Mutations at the interface between a nanobody and Cas2

A helical histidine, surrounded by nanobody side chains, marks the binding site on the target, the CRISPR-associated endoribonuclease Cas2 from Actinomycetes. All structures and effects described here are computed predictions, not measurements.

Target sequence: MELLITYDVDTTTPEGERRLRRVAKICEGIGHRVQKSVFEVVCTPPQRLHLEAHLQATIDPTLDSVRIYHLDRGTFHTAKHLGAAIDAAHHDPLII

Starting nanobody: QVQLQESGGGLVQAGGSLRLSCAASGSISSFNVVGWYRQAPGKLRELVAAIFRDGIIYYADSVKGRFTISRDNAKNTVYLQMNSLKAEDTAVYYCNAYVKEGGRIYDYWGQGTQVTVSS

Backbone model:
Amino acid sequence: MELLITYDVDTTTPEGERRLRRVAKICEGIGHRVQKSVFEVVCTPPQRLHLEAHLQATIDPTLDSVRIYHLDRGTFHTAKHLGAAIDAAHHDPLII
Amino acid sequence: QVQLQESGGGLVQAGGSLRLSCAASGSISSFNVVGWYRQAPGKLRELVAAIFRDGIIYYADSVKGRFTISRDNAKNTVYLQMNSLKAEDTAVYYCNAYVKEGGRIYDYWGQGTQVTVSS
Repeated sequence: MELLITYDVDTTTPEGERRLRRVAKICEGIGHRVQKSVFEVVCTPPQRLHLEAHLQATIDPTLDSVRIYHLDRGTFHTAKHLGAAIDAAHHDPLII
Repeated sequence: QVQLQESGGGLVQAGGSLRLSCAASGSISSFNVVGWYRQAPGKLRELVAAIFRDGIIYYADSVKGRFTISRDNAKNTVYLQMNSLKAEDTAVYYCNAYVKEGGRIYDYWGQGTQVTVSS
């Protein structure tokens, strides 16, 4: 399945800045960063449940927001990128 | 190849306790997550609890305050302590884990262990 994840974490406190770093690391562990707070993820249904549970347990629901879009298979290959890129295209091999 | 083996299921009276164990054949510190799922007859499989590599713990609302997940890295084992058991906790409990290595994600499942809560 293909997921697009966007998030907005309240960083007005040091606790919020820590939550932002954790959210980013969670998404990096399973997906590709395509913008500062936007990730593309290809995963199985159990992996999606774990990802959602991890994000839910990490954010402050009164301050932060995370949006997760379920996309049709093959949607990422159709994306058109304009301007500067943060990372390689989602379908490229990852070299860390 | 990593294998997961559950144990500790059985029959218990309502209000009782059980401890489930999920033993891994490899180091559990390498897993991104270890989770407990359950499935009752005629119901969808649900994530009950998970422990993530960064130390964050998740509980489903239906079990918060009654269940505790923990891990022992030296024994390569994750535990689910289940207290104040109710009839609705009756299900097959599955251990699941995954790891991302070399750009690939590998999923591992245990065989499941039956938990039955009688009144």

Numbering is sequential along each chain, not by an antibody scheme. The histidine is target H50: binder V33, Y37, F52 and Y98 pack against it, and Y37 and N96 hydrogen-bond to it. CDR2 covers target A53, H54 and A57, while CDR3 reaches I30, T44 and Q47. Each mutant is compared with the template, the best design up to that point.

1. The CDR1 mutation G35->E is predicted to diminish binding. The glycine only grazes target H50, and the mutant has no reliable pose. A charged side chain may be hard to accommodate so close to the histidine.

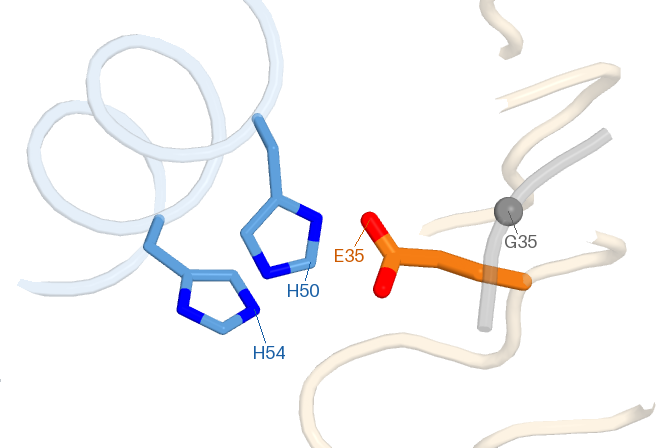
G35->E near target H50 and H54, with the old side chain gray, the new one orange and target residues blue. Only one of the repeated predictions is pictured each time, with dashes for its possible hydrogen bonds; some don't hold up in repeat predictions, and the text doesn't count them.

2. The mutant combining Y58->R in CDR2 and D107->E in CDR3 is predicted to be a much weaker binder. In the template, Y58 packs against target A53 and D107 hydrogen-bonds to target T44 and Q47. The mutant cannot be placed confidently; either the charge beside alanine or the longer acid could be responsible.

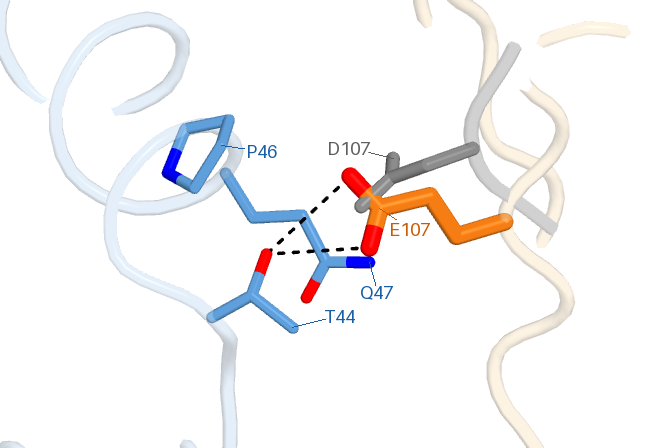
D107->E with target T44, P46 and Q47.

3. The CDR2 pair I56->L and I57->Y is affinity-neutral in the prediction, and the template stays. Packing by residue 56 shifts from target H54 and A57 to A57 and T58, while residue 57 remains marginal. Binder F52 loses contact with target H50, but binder N32 gains a hydrogen bond to the target G29 backbone, so gains and losses may cancel.

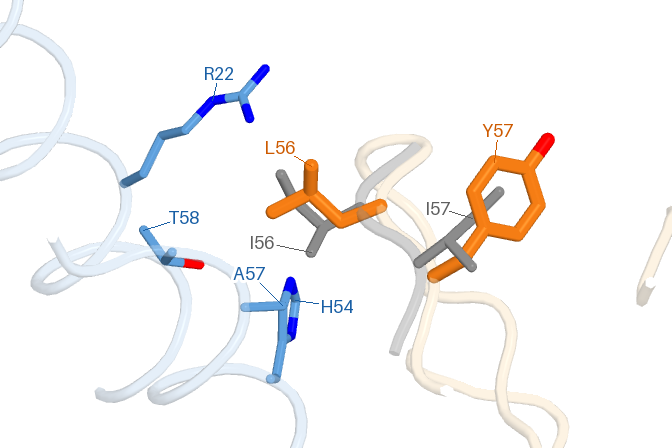
I56->L and I57->Y with target R22, H54, A57 and T58.

4. With D54->T and I56->K in CDR2, the modelled interaction loses much of its strength. The original aspartate hydrogen-bonds to target H54, and the isoleucine lies against H54 and A57. No dependable pose remains. Removing an acid and adding a base may suit this patch poorly, though the two effects cannot be separated.

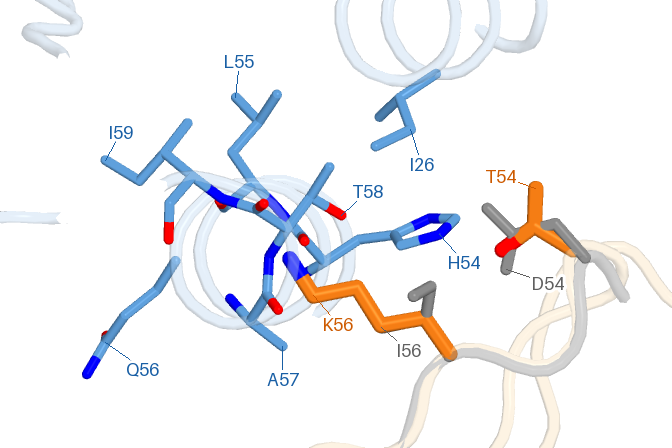
D54->T and I56->K, laid onto the earlier pose, near target H54, A57 and T58.

5. The mutant carrying D54->Q and Y98->N looks level with the template in predicted binding and is not retained. Q54 gives up the hydrogen bond to target H54, and N98, in CDR3, only brushes target Q47 and H50. Possibly in compensation, the binder I105 backbone bonds to target Q47 and binder D107 packs against target P46.

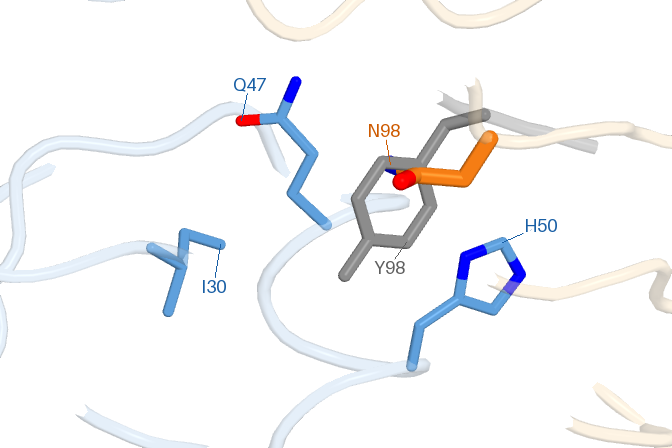
Y98->N with target I30, Q47 and H50.

6. Here F52->H and I105->W are examined, and predicted binding is greatly diminished. Binder F52 spans target H50, A53 and H54, while I105 rests on target I30 and Q47. The mutant's position is uncertain. A more polar ring in CDR2 or excess bulk in CDR3 could each disturb this packing.

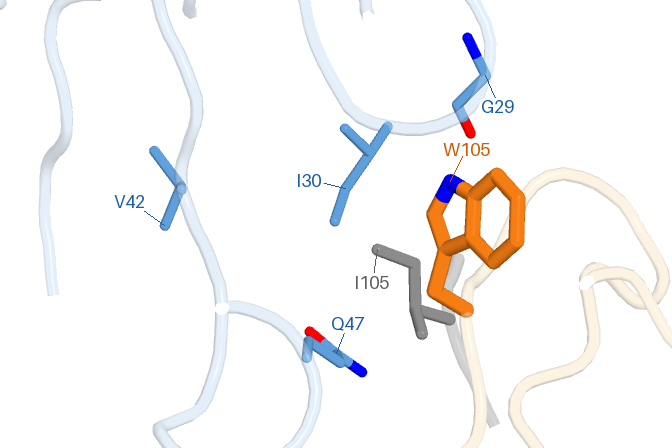
I105->W, laid onto the earlier pose, near target G29, I30, V42 and Q47.

7. The CDR3 mutant Y106->K is predicted to bind neither more strongly nor more weakly, and is set aside. Neither side chain keeps steady contact with Cas2, which probably explains the tolerance. New contacts elsewhere, including a hydrogen bond from binder K100 to the target E28 backbone, bring no net benefit.

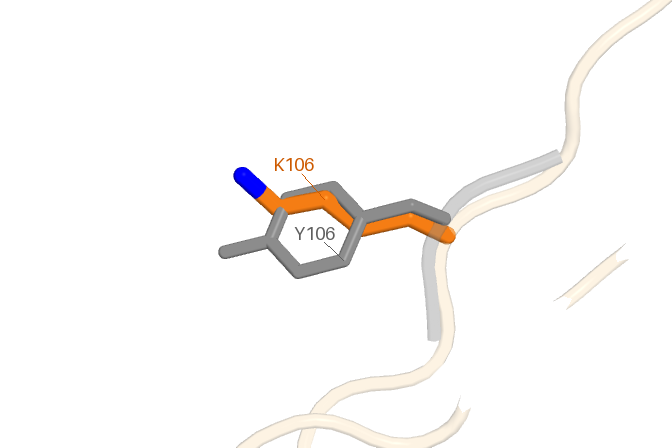
Y106->K, with no target residue close enough to be drawn.

8. Y98->K is computed to be an affinity-reducing mutation. The tyrosine packs against target H50, whereas the lysine mutant has no trustworthy pose. A long, positively charged side chain may be unwelcome beside the histidine.

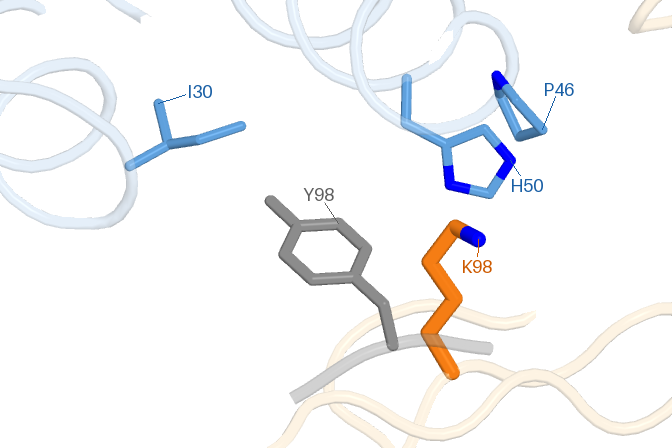
Y98->K with target I30, P46 and H50.

9. With Y58->F, the modelled interaction gains strength, and this mutant becomes the template. Both rings pack against target A53, and binder I105 loses contact with target I30, so the contacts do not explain the gain. Plausibly, a ring without a hydroxyl better suits the nonpolar alanine surface.

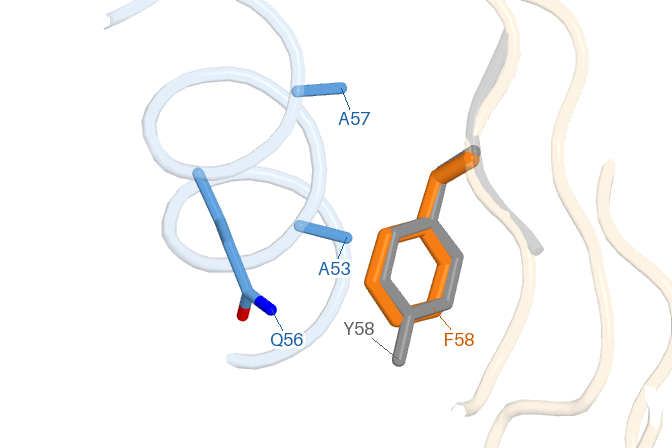
Y58->F with target A53, Q56 and A57.

10. The pair F52->A and F58->Q looks like a large step backward in predicted binding. It removes the rings that cover target H50, A53 and H54, and no confident placement survives. Lost nonpolar packing is the likely cause, although each position's share is unknown.

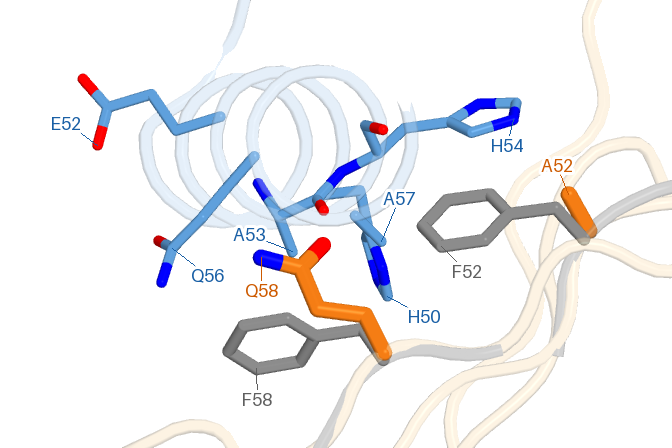
F52->A and F58->Q, laid onto the earlier pose, near target H50, A53, H54 and A57.

11. Together, F52->Y and D54->E enhance predicted binding, and both enter the template. Y52 still packs against target H50 and H54, though no longer A53, and adds hydrogen bonds to H50 and to the backbones of both histidines. E54 keeps the aspartate's contacts with target H54, and binder I105 returns to target I30. The tyrosine's bonds are an attractive explanation, but neither mutation is tested alone.

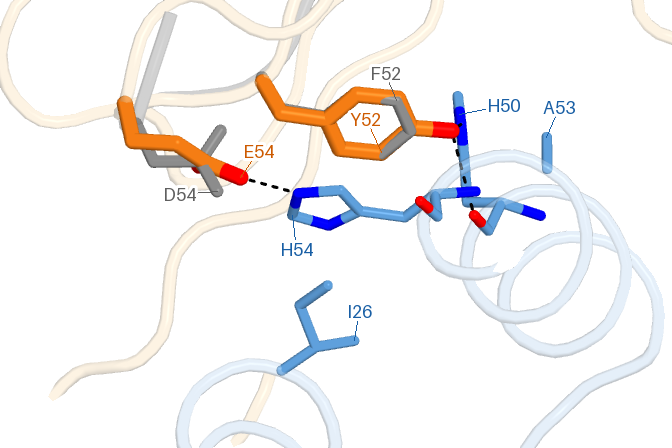
F52->Y and D54->E with target I26, H50, A53 and H54.

12. The Y52->M mutant is expected to be a far weaker binder. The tyrosine both packs and hydrogen-bonds at target H50 and H54; with methionine, the pose is unresolved. Since phenylalanine also supports a pose, the missing ring probably matters beyond the missing hydroxyl.

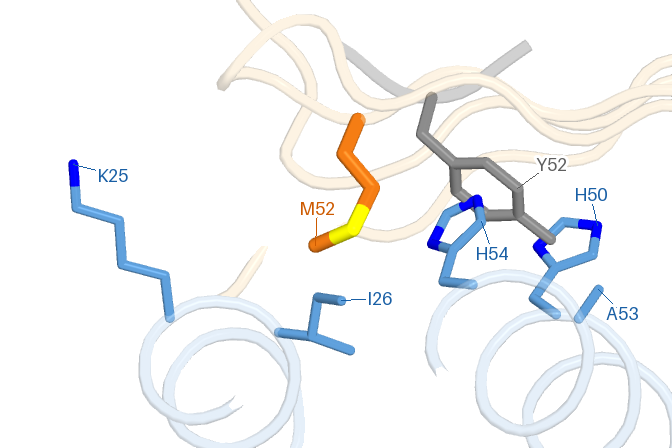
Y52->M with target I26, H50, A53 and H54.

13. On its own, I56->L lowers the computed affinity. Leucine keeps target A57 but leaves H54, and hydrogen bonds from binder Y52 to target H50 and from binder K100 to the target G29 backbone disappear, despite some new contacts elsewhere. Isoleucine's branching seems to fit H54 better. The neutral result in mutant 3 involved another template and an accompanying mutation.

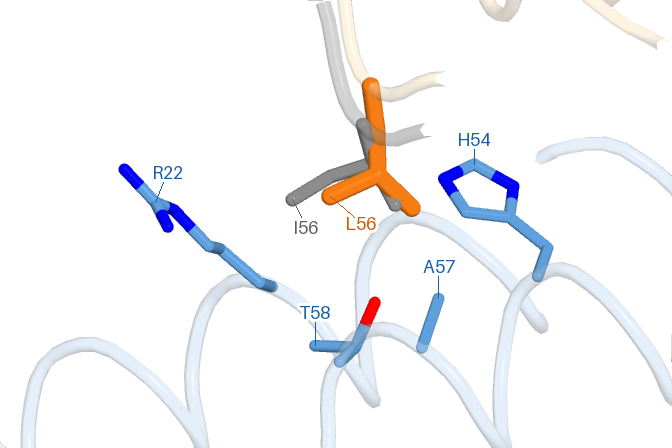
I56->L with target R22, H54, A57 and T58.

14. With I57->M and F58->R, the predicted interaction weakens sharply. Binder I57 scarcely meets target A57, whereas F58 packs against target A53, and the mutant lacks a reliable pose. As in mutant 2, suspicion falls on arginine beside a nonpolar surface, but it is never isolated.

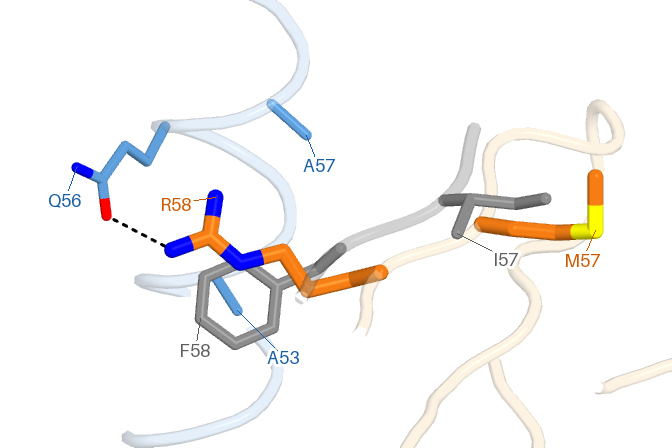
I57->M and F58->R with target A53, Q56 and A57.

15. Y98->G looks like a large improvement in predicted binding and joins the template. Glycine abandons the packing against target H50, yet the binder I105 backbone now bonds to target Q47 and binder D107 packs against target P46. Removing bulk may let CDR3 settle closer. The same contacts appear with N98 in mutant 5 without a net gain, so glycine's flexibility, or that mutant's accompanying D54->Q, may also matter.

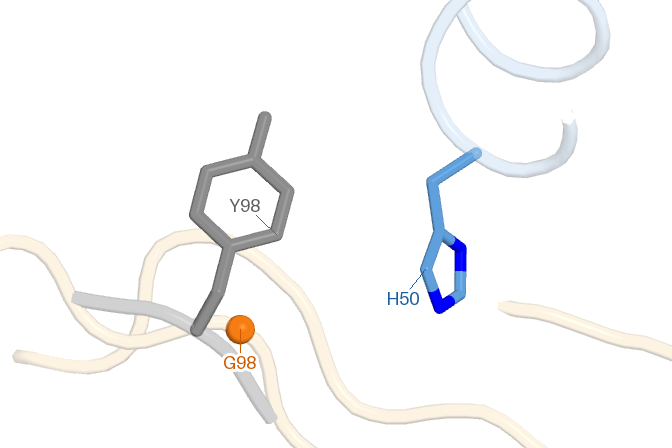
Y98->G beside target H50.

16. The CDR3 mutation K100->R leaves predicted binding essentially unaffected, and lysine stays. Both residues hydrogen-bond to the target G29 backbone, which suggests that either long, basic donor can serve.

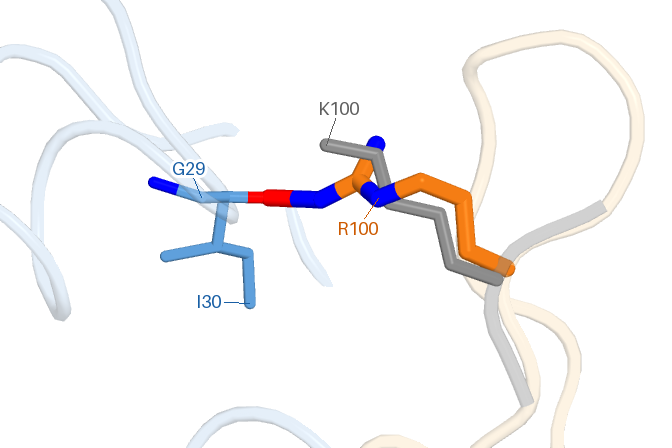
K100->R with target G29 and I30.

17. The mutant with R53->I and E54->D in CDR2 is predicted to be the stronger binder and becomes the template. Residue 53 has no steady target contact in either form. The restored aspartate keeps the hydrogen bond to target H54 and forms a salt bridge with target R22, while binder Y52 loses its bond to the H54 backbone. Removing the neighbouring positive charge may free the acid to pair with R22, though the mutations are not separated.

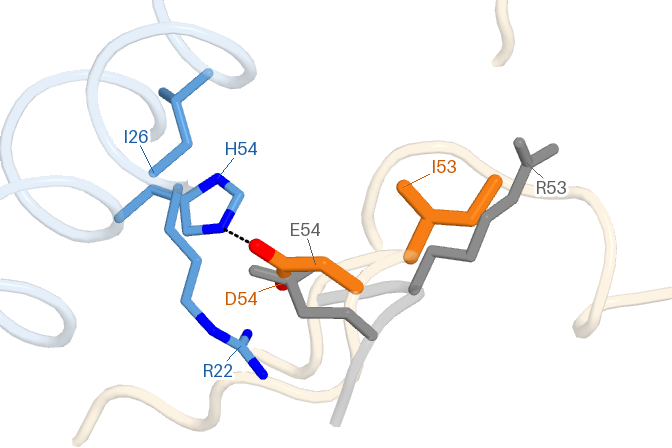
R53->I and E54->D with target R22, I26 and H54.

18. Y52->I strongly reduces the modelled affinity. The tyrosine bonds to target H50 and packs against H50 and H54, whereas the isoleucine mutant cannot be positioned with confidence. As with methionine, an aliphatic side chain appears unable to replace the ring.

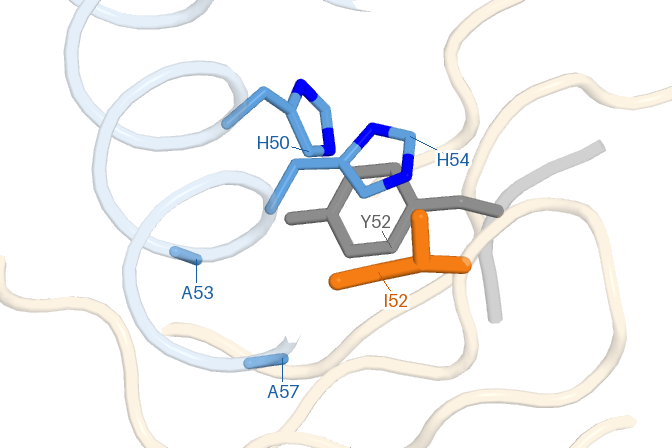
Y52->I with target H50, A53, H54 and A57.

The best design overall is mutant 17, which differs from the start by F52->Y, R53->I, Y58->F and Y98->G. Its interface is modelled with confidence, and its predicted binding is far better than that of the starting nanobody.

Final nanobody: QVQLQESGGGLVQAGGSLRLSCAASGSISSFNVVGWYRQAPGKLRELVAAIYIDGIIFYADSVKGRFTISRDNAKNTVYLQMNSLKAEDTAVYYCNAGVKEGGRIYDYWGQGTQVTVSS

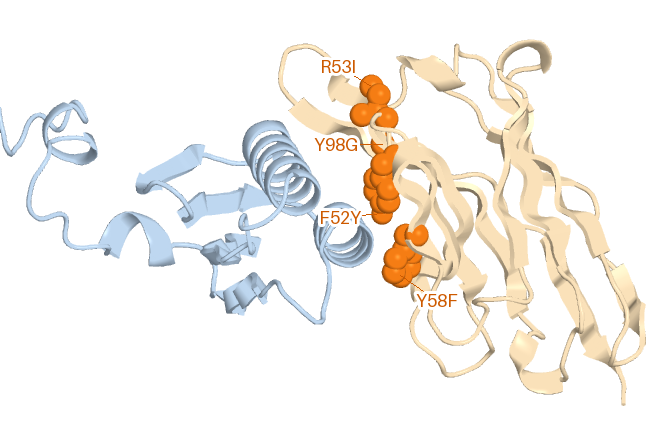
The final complex, with the target pale blue, the binder pale orange and side chains that differ from the start as orange spheres.

The predictions favor a binder that encloses target H50, with V33, Y37 and L47 packing against it and Y37, Y52 and N96 supplying hydrogen bonds. Along the same helix, they favor an aromatic ring at binder position 52, an acid at 54 for target H54 and R22, isoleucine at 56 over target H54 and A57, and phenylalanine at 58 on target A53. In CDR3, they favor glycine at 98 and accept lysine or arginine at 100. Binder I105, D107 and W109, never mutated singly, cover target I30, T44, P46 and Q47.

The predictions disfavor glutamate at binder position 35, lysine at 98, leucine alone at 56, and methionine or isoleucine at 52. Basic residues at 56 and 58 also appear best avoided, although that evidence comes only from paired mutations.